# A minibinder against a Nematocera gamma-glutamylcyclotransferase family protein

A phenylalanine on a helix, flanked by polar and acidic side chains, was the landmark of this site on the target, a gamma-glutamylcyclotransferase family protein from Nematocera. The binder was a 94-residue helical miniprotein. Every structure, gain and loss described here was computed, not measured.

Target sequence: MATSSNLIRVFVYGTLKSGQPNHFLMQDVKNGMAKFIARAVTTEKFPLVVATRYNIPFLLNKPGTGNYINGEIYEVDQQMFEVLDKLEDYPTWYDREILEMSTTDQKISCWIYMLKNYPEKLLKLPMLTSYESSVDKPYLESYYDYCSMETMNEDLKNF

Starting binder: SDAYREFLRRVARQQGLSEEDIEDLFRNAPERLRERFGAGNMDLPLVRGFLAAAQGNAAAFAAAGVSLDDPAFRRFARYFLRVLKEDLAEERNQ

Predicted starting complex, target first:
């Protein structure tokens, strides 16, 4: 099998991380393959905020603001990558870029999903280094379960 | 009847599973979960919790460390029941 030549590196920082509410999507073998590679940190600063009544983590595409972001690198096949694109509603909702991440041993280029268009008031929220769903602010049901993209956009604007 | 299976019935009906699909779930939950998550992932808290709920096993459910009002468990249950419906529909078309 020529699996290594067609694998895609993705950096996850939110609900897809190990132990977070959406990680099971990468563990479902009918969605494709995902292999944990390393814990990593972004090489640039970004705002990571939790917003809306659903406590959704958003990484804002404003390099130089916020913190270096802790996350995890996975190698995924094309099928799994398409599942992740659908979860993030790429390219309509989130955009993605290839950026370098630092691991203990090396720098690795990975796809990362970021919110390109966002209300500026989100920059006034607490900016995190690492996301975890918590008892006080549990990740709740997202767009894919109960609400339209229009509802999510309105929640974001009015948060 | 027990609260765990009643919870799963309500969620399954919301996802559009037929009564036959719900009976398949309760009869075959270990196999259905294993088909998607593999033998190695049957020990994950969300999977153990779902299996325990499908079996009406309150002690095993508590041991999994989840609860019926846990948003993560409810999201997992809705997801798995939706993909189970799709899997069962695919089996009928084969």
């Amino acid at each position: 099998m020529a699996t290594s030549s067609n694998l895609i590196r993705v950096f996850v920082y939110g609900t897809l991380k190990s132990g977070q509410p959406n990680h099971f999507l990468m563990q479902d073998v009918k969605n494709g393959m995902a292999k944990f590679i390393a814990r990593a940190v972004t090489t640039e600063k970004f705002p990571l905020v939790v917003a809306t009544r659903y406590n959704i983590p958003f990484l804002l595409n404003k390099p130089g603001t916020g913190n270096y972001i802790n996350g995890e690198i996975y190698e995924v096949d094309q099928q799994m990558f398409e599942v992740l694109d659908k979860l993030e509603d790429y390219p309509t909702w989130y955009d993605r870029e290839i950026l370098e991440m630092s691991t203990t041993d090396q720098k690795i280029s990975c796809w990362i999903y970021m919110l390109k268009n966002y209300p500026e008031k989100l920059l006034k929220l607490p900016m995190l280094t690492s996301y975890e769903s918590s008892v006080d602010k549990p990740y709740l049901e997202s767009y894919y379960d109960y609400c339209s993209m229009e509802t999510m956009n309105e929640d974001l604007k009015n948060f | 009847s027990d609260a765990y299976r009643e919870f799963l019935r309500r969620v399954a009906r919301q996802q559009g599973l037929s009564e036959e699909d719900i009976e398949d779930l309760f009869r075959n939950a270990p196999e259905r979960l294993r088909e998607r998550f593999g033998a190695g992932n049957m020990d994950l808290p969300l999977v153990r919790g779902f299996l325990a709920a499908a079996q009406g096993n309150a002690a095993a459910f508590a041991a999994a460390g989840v609860s019926l009002d846990d948003p993560a468990f409810r999201r997992f249950a809705r997801y798995f029941l939706r993909v189970l419906k799709e899997d069962l529909a695919e089996e009928r078309n084969q």

The binder's fifth helix met that phenylalanine, target F24, with R75, F76 and Y79, while R36 and F37 on its second helix lay along target Q27 to K30. Each mutant was made from the best design so far, called the parent, and compared with it.

## V47I+R75H

Binder V47, in helix 3, had no lasting contact with the target. R75 hydrogen-bonded to target N22, rested on F24 and formed a salt bridge with D145. Against the target, the V47I+R75H form was predicted to perform better than the parent, and both changes were carried forward.

H75 gave up the salt bridge, kept N22 and F24, and added target P21, while binder P71 gained target P138. A compact ring may have suited this spot better than a long, flexible chain, although I47, still off the interface, could have contributed.

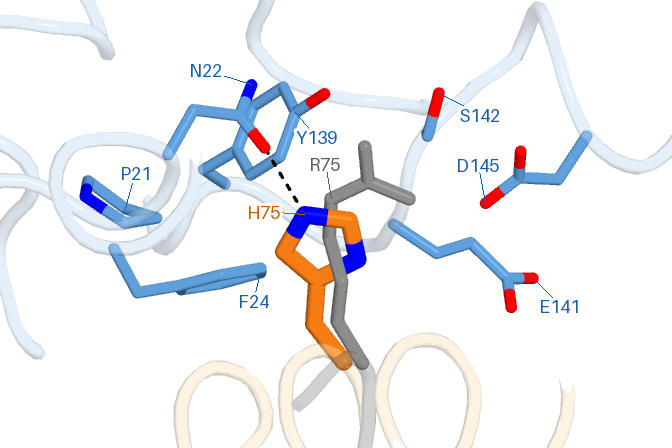
R75H is shown with the old side chain in gray, the new one in orange, and target residues including P21, N22, F24 and D145 in blue. Each close-up shows one of several predicted models, with close polar atoms joined by dashes; the text counts only contacts that most of the models share.

## N41Y+P71M

Binder N41, in a loop, grazed target Q27, and P71, in helix 5, sat against target P138 and L140. The changes N41Y+P71M were made, and the predicted outcome for binding was a steep decline.

Y41 found no stable partner and M71 kept only L140, although binder L44 now met target Q27. Methionine perhaps could not reproduce the close fit of the proline ring, but the tyrosine may have shared the blame.

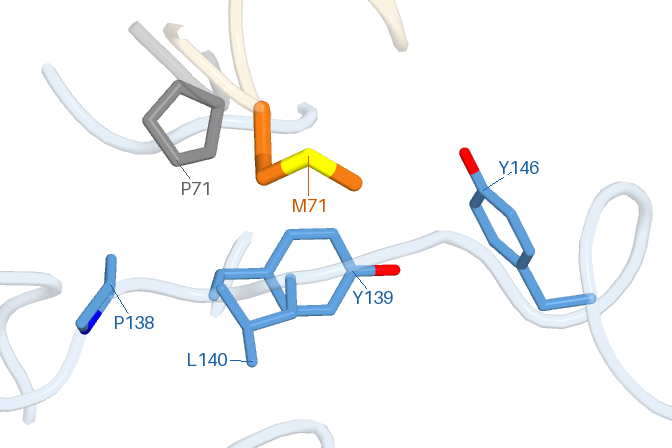
P71M is shown with target P138, Y139, L140 and Y146.

## A3E+H75Q

Binder A3, in helix 1, lay off the interface, while H75 touched target P21 and F24 and hydrogen-bonded to N22. When A3E+H75Q was introduced, the modelled complex was weaker.

E3 stayed out of contact. Q75 kept N22 and F24 but exchanged P21 for target Y139. An amide could evidently supply the hydrogen bond, so any advantage of histidine may have come from its shape.

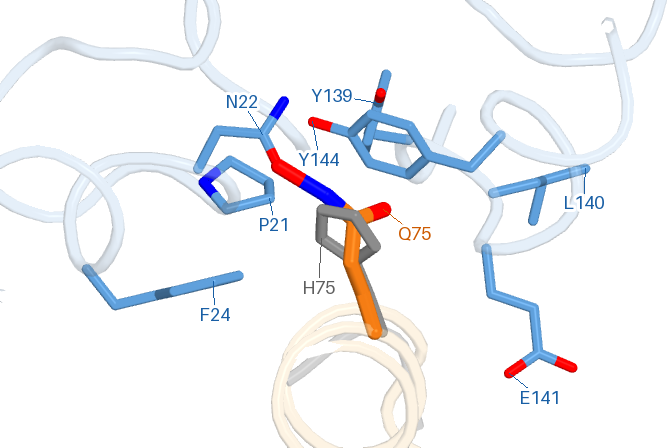
H75Q is shown among target P21, N22, F24 and Y139.

## F37L+F76I

Binder F37 lay against target Q27 and D28, and F76 against target F24. The F37L+F76I mutant's predicted engagement with the target faded sharply.

No reliable arrangement of the complex emerged, so new contacts could not be read. Both replacements were hydrophobic but branched, which suggested that a flat aromatic face mattered at one or both positions.

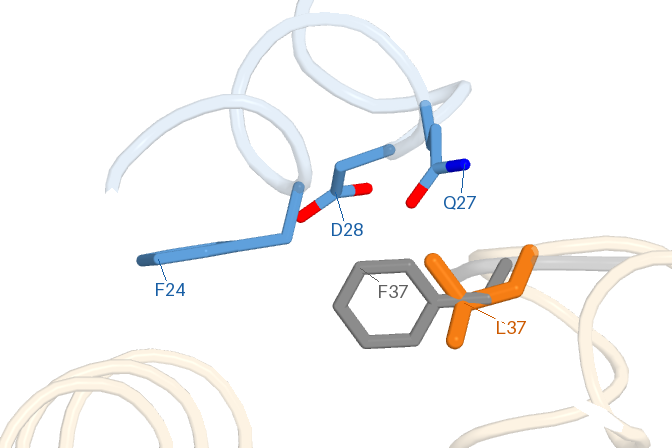
F37L is shown with target F24, Q27 and D28.

## P71I+H75Q

Binder P71 touched target P138 and L140, and H75 met target P21, N22 and F24. On evaluation, P71I+H75Q was expected to bind far more weakly than the parent.

The binder shifted on the target. I71 had no regular contact, Q75 only brushed N22, and binder A72 settled against P21. The loss exceeded that of the earlier mutant carrying H75Q, hinting that the proline helped to seat helix 5.

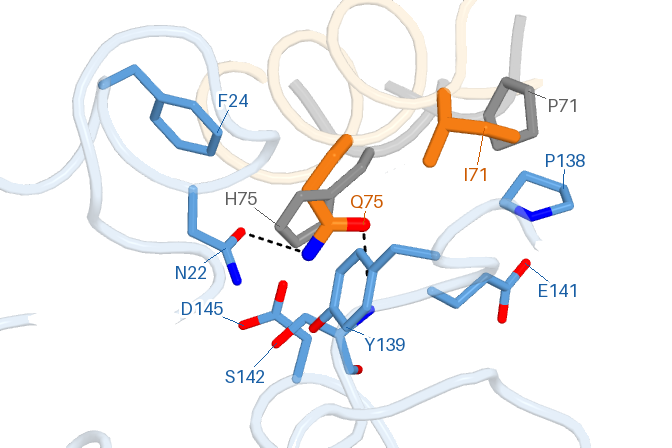
P71I+H75Q is shown with target N22, F24, P138 and Y139.

## E35P+F76K

Binder E35, in helix 2, skimmed target V29 and K30, while F76 leaned on target F24. The E35P+F76K form was computed to perform far worse against the target than the parent.

The binder could not be placed with confidence. Proline can break a helix, and lysine put a charge where two aromatic rings had met, so either change might have been enough.

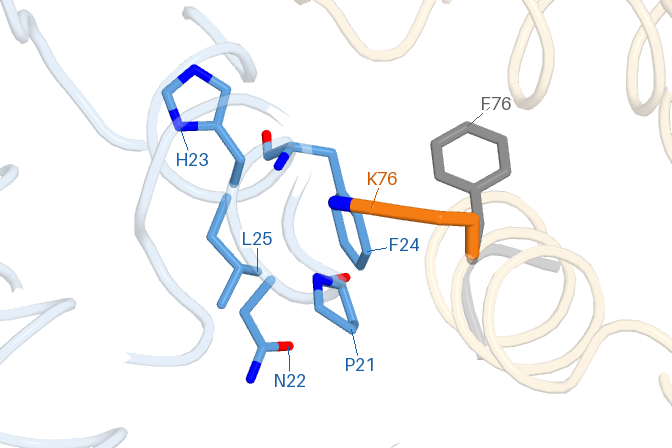
F76K, laid onto the parent's pose, is shown with target P21, N22, F24 and L25.

## E35Q+F76Y

The parent still had E35 at the fringe of target V29 and K30, and F76 against target F24. The binder was given E35Q+F76Y, and the computed result was a large decline in binding.

Again there was no trustworthy model of the complex. Tyrosine adds only a hydroxyl, which may have been costly to bury near F24, although an effect of E35Q could not be excluded.

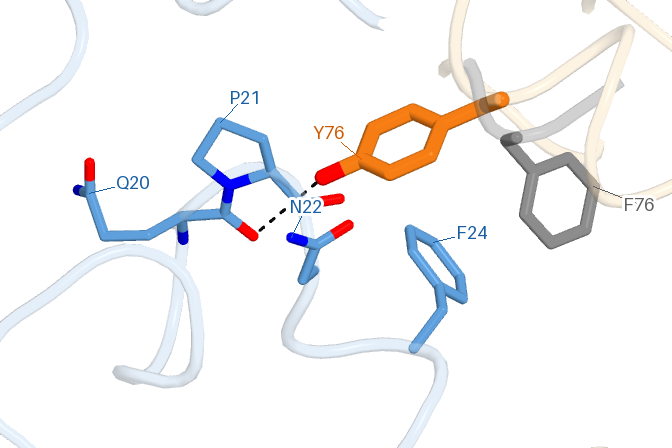
F76Y is shown with target Q20, P21, N22 and F24.

## F37L+R82K

Binder F37 covered target Q27 and D28, whereas R82, in helix 5, had no consistent partner. With F37L+R82K introduced, the complex was predicted to be much weaker.

L37 reached only D28, and K82 remained off the interface. Elsewhere, binder P71 lost target L140, D87 lost its salt bridge to target K30, and R36 no longer held its charge near that lysine. Since R82K was conservative, the smaller side chain at 37 seemed the likelier cause of this general loosening.

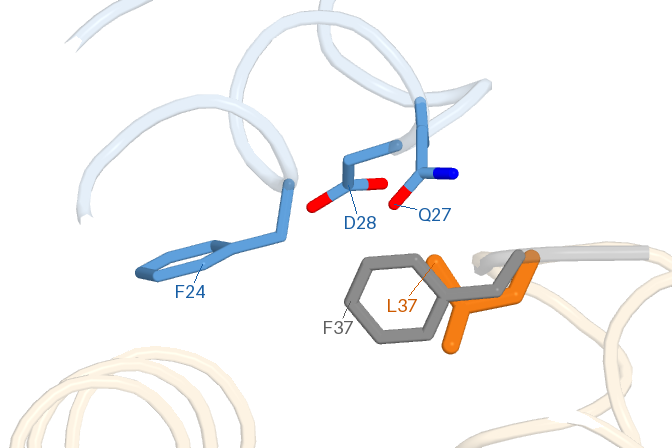
F37L is shown beside target F24, Q27 and D28.

## H75R+K85R

Binder H75 contacted target P21, N22 and F24, while K85, further along helix 5, made no lasting contact. The H75R+K85R mutant's modelled engagement with the target faded.

R75 held N22 and F24 but not P21, R85 found no partner, and binder Y79 now pressed on target D28. Because I47 was still present, this supported histidine as the source of the earlier gain, without proving it.

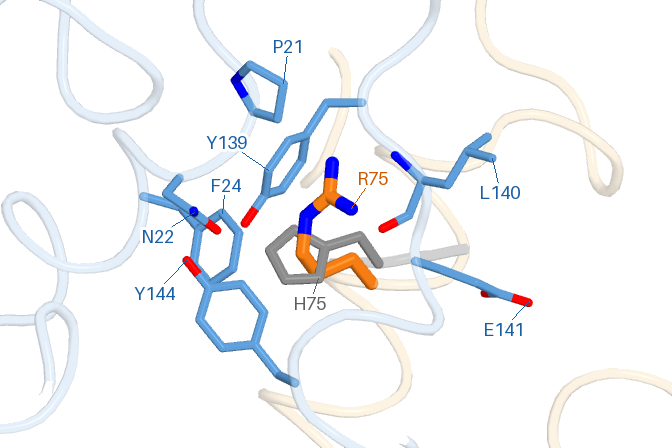
H75R is shown with target P21, N22, F24 and E141.

## R36W+P71M

Binder R36 lay along target D28 and K30, forming a salt bridge with the first despite the like charge of the second, and its backbone hydrogen-bonded to that of V29. P71 rested on target P138 and L140. Once evaluated, R36W+P71M was predicted to bind much more weakly than the parent.

Its position on the target was uncertain. Tryptophan could not have kept the salt bridge, but P71M had already appeared in a poor mutant, so the cost of losing arginine remained unclear.

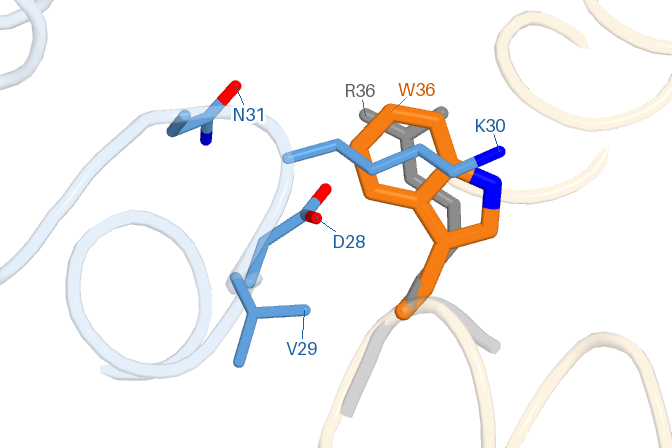
R36W, laid onto the parent's pose, is shown with target D28, V29, K30 and N31.

## H75R+R78K

Binder H75 sat among target P21, N22 and F24, and R78, a helical turn away, touched and hydrogen-bonded to target Y146. Against the target, the H75R+R78K form was expected to perform worse than the parent.

R75 kept N22 and F24, lost P21, touched target E141 and paired with D145. K78 left Y146 for salt bridges to E141 and D145. The added charge pairs apparently did not repay what was lost, perhaps because salt bridges exposed to water are often worth little.

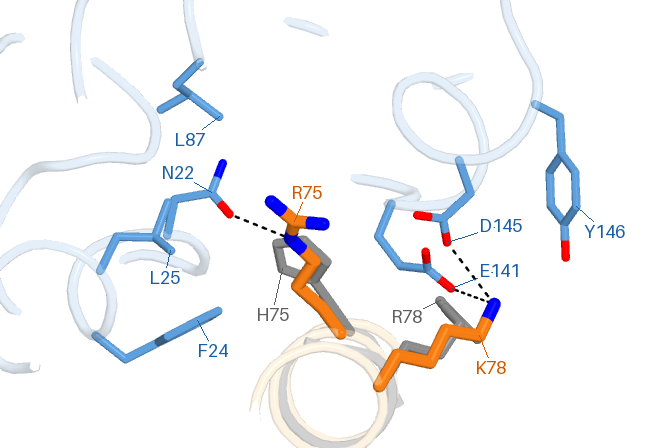
H75R+R78K is shown with target N22, F24, E141, D145 and Y146.

## R36H+F37K

Binder R36 and F37 together spanned target Q27 to K30, with the arginine paired to D28. They were changed to give R36H+F37K, and predicted binding declined severely.

No dependable binding geometry was found. Histidine is shorter than arginine and mostly neutral, and lysine has no ring, so the mutant plausibly lost both the charge pair and the flat contact surface.

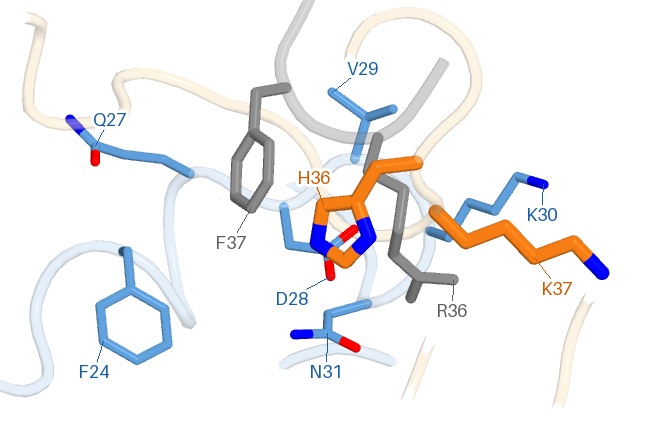
R36H+F37K, laid onto the parent's pose, is shown with target Q27, D28, V29 and K30.

## L44A+A72S

Binder L44, in a loop, lightly touched target Q27, and A72, in helix 5, had no stable contact. When L44A+A72S was introduced, the modelled complex was tighter, and this mutant became the parent.

A44 still only grazed Q27, and S72 just reached target P21. The clearer difference was at binder N41, which now lay against Q27 and hydrogen-bonded to it. A smaller residue at 44 may have let the loop settle, but the two changes were not tested separately.

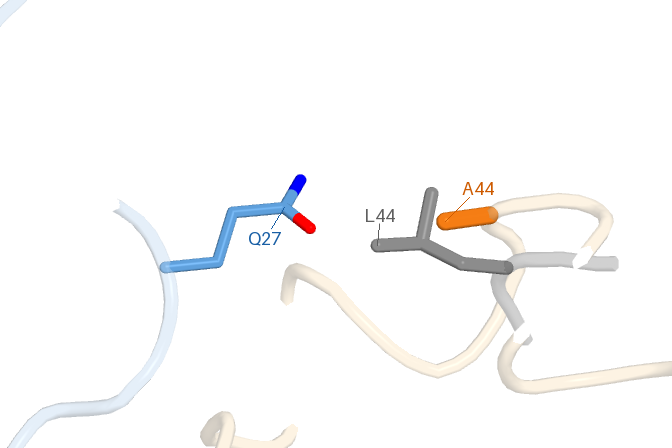
L44A is shown with target Q27.

## P71L+S72G

Binder P71 still met target P138 and L140, and S72 brushed target P21. The P71L+S72G mutant's engagement with the target was computed to fall away steeply.

L71 kept only L140, as methionine had, while G72 remained at the edge of P21. Losing P138 may have mattered, and removing a rigid proline while adding a flexible glycine probably also loosened this end of the helix.

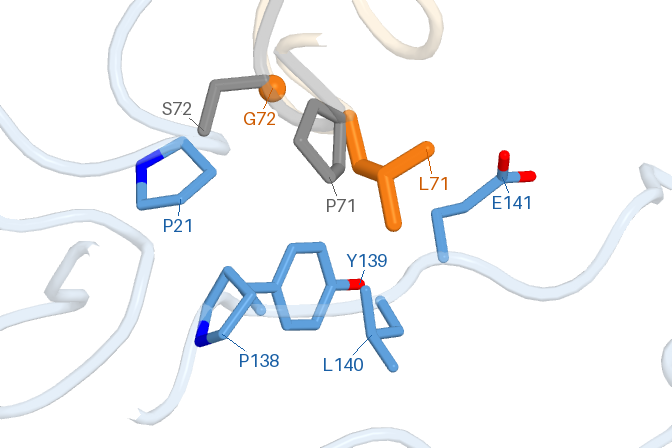
P71L+S72G is shown with target P21, P138 and L140.

## D24E+H75S

Binder D24, in helix 2, lay off the interface. In this parent, H75 hydrogen-bonded to target N22 and touched F24 and E141. On evaluation, D24E+H75S was predicted to bind far more weakly than the parent.

E24 made no lasting contact, and S75 kept N22 and F24 but not E141. Binder R74 paired with E141 instead and P71 met target P21, while N41 lost its hold on target Q27. Serine may have been too small to fill the space left by histidine, letting the interface rearrange.

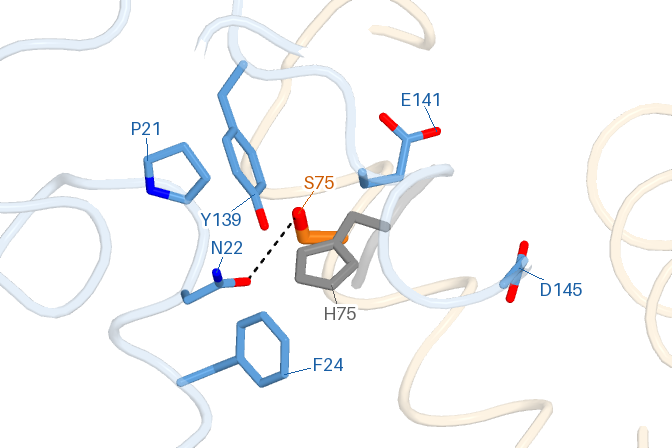
H75S is shown with target P21, N22, F24 and E141.

## The resulting design

The best design was L44A+V47I+A72S+R75H. Its interface was modelled with confidence, and it was predicted to bind far better than the starting binder.

Final sequence: SDAYREFLRRVARQQGLSEEDIEDLFRNAPERLRERFGAGNMDAPLIRGFLAAAQGNAAAFAAAGVSLDDPSFRHFARYFLRVLKEDLAEERNQ

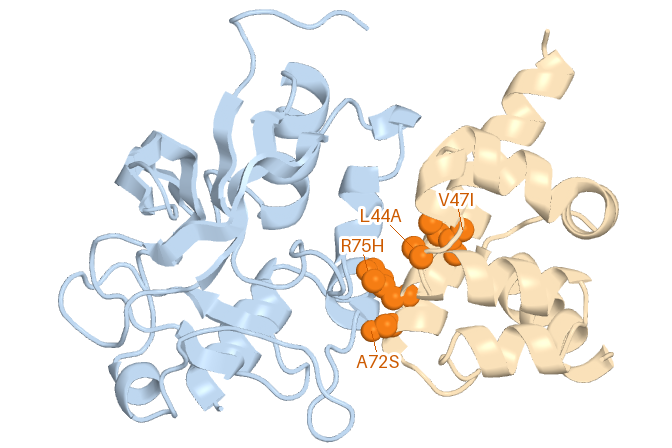
The whole final complex is shown with the target in pale blue, the binder in pale orange, and the side chains that differ from the start as orange spheres.

## What the predictions favored

Around target F24, the predictions favored rings on binder helix 5: phenylalanine at 76 and histidine at 75, the latter also hydrogen-bonding to target N22. Binder Y79, never varied, lay on target F24 and L25 and hydrogen-bonded to D28 and N31. Proline was preferred at binder position 71, against target P138 and L140.

Along target Q27 to K30, they favored arginine at binder position 36 to pair with D28, phenylalanine at 37, and a loop that brought N41 onto Q27, as seen with small residues at 44 and 72. Salt bridges from binder R78 to target E141 and D145, and from binder D87 to target K30, completed the interface, though extra charge pairs did not guarantee a gain.

The changes to avoid were those that replaced the proline at 71 or the arginine at 36, removed the ring at 37, 75 or 76, or added polarity at 76. Because every mutant carried two changes, these preferences were inferences, firmest at positions where several mutants agreed.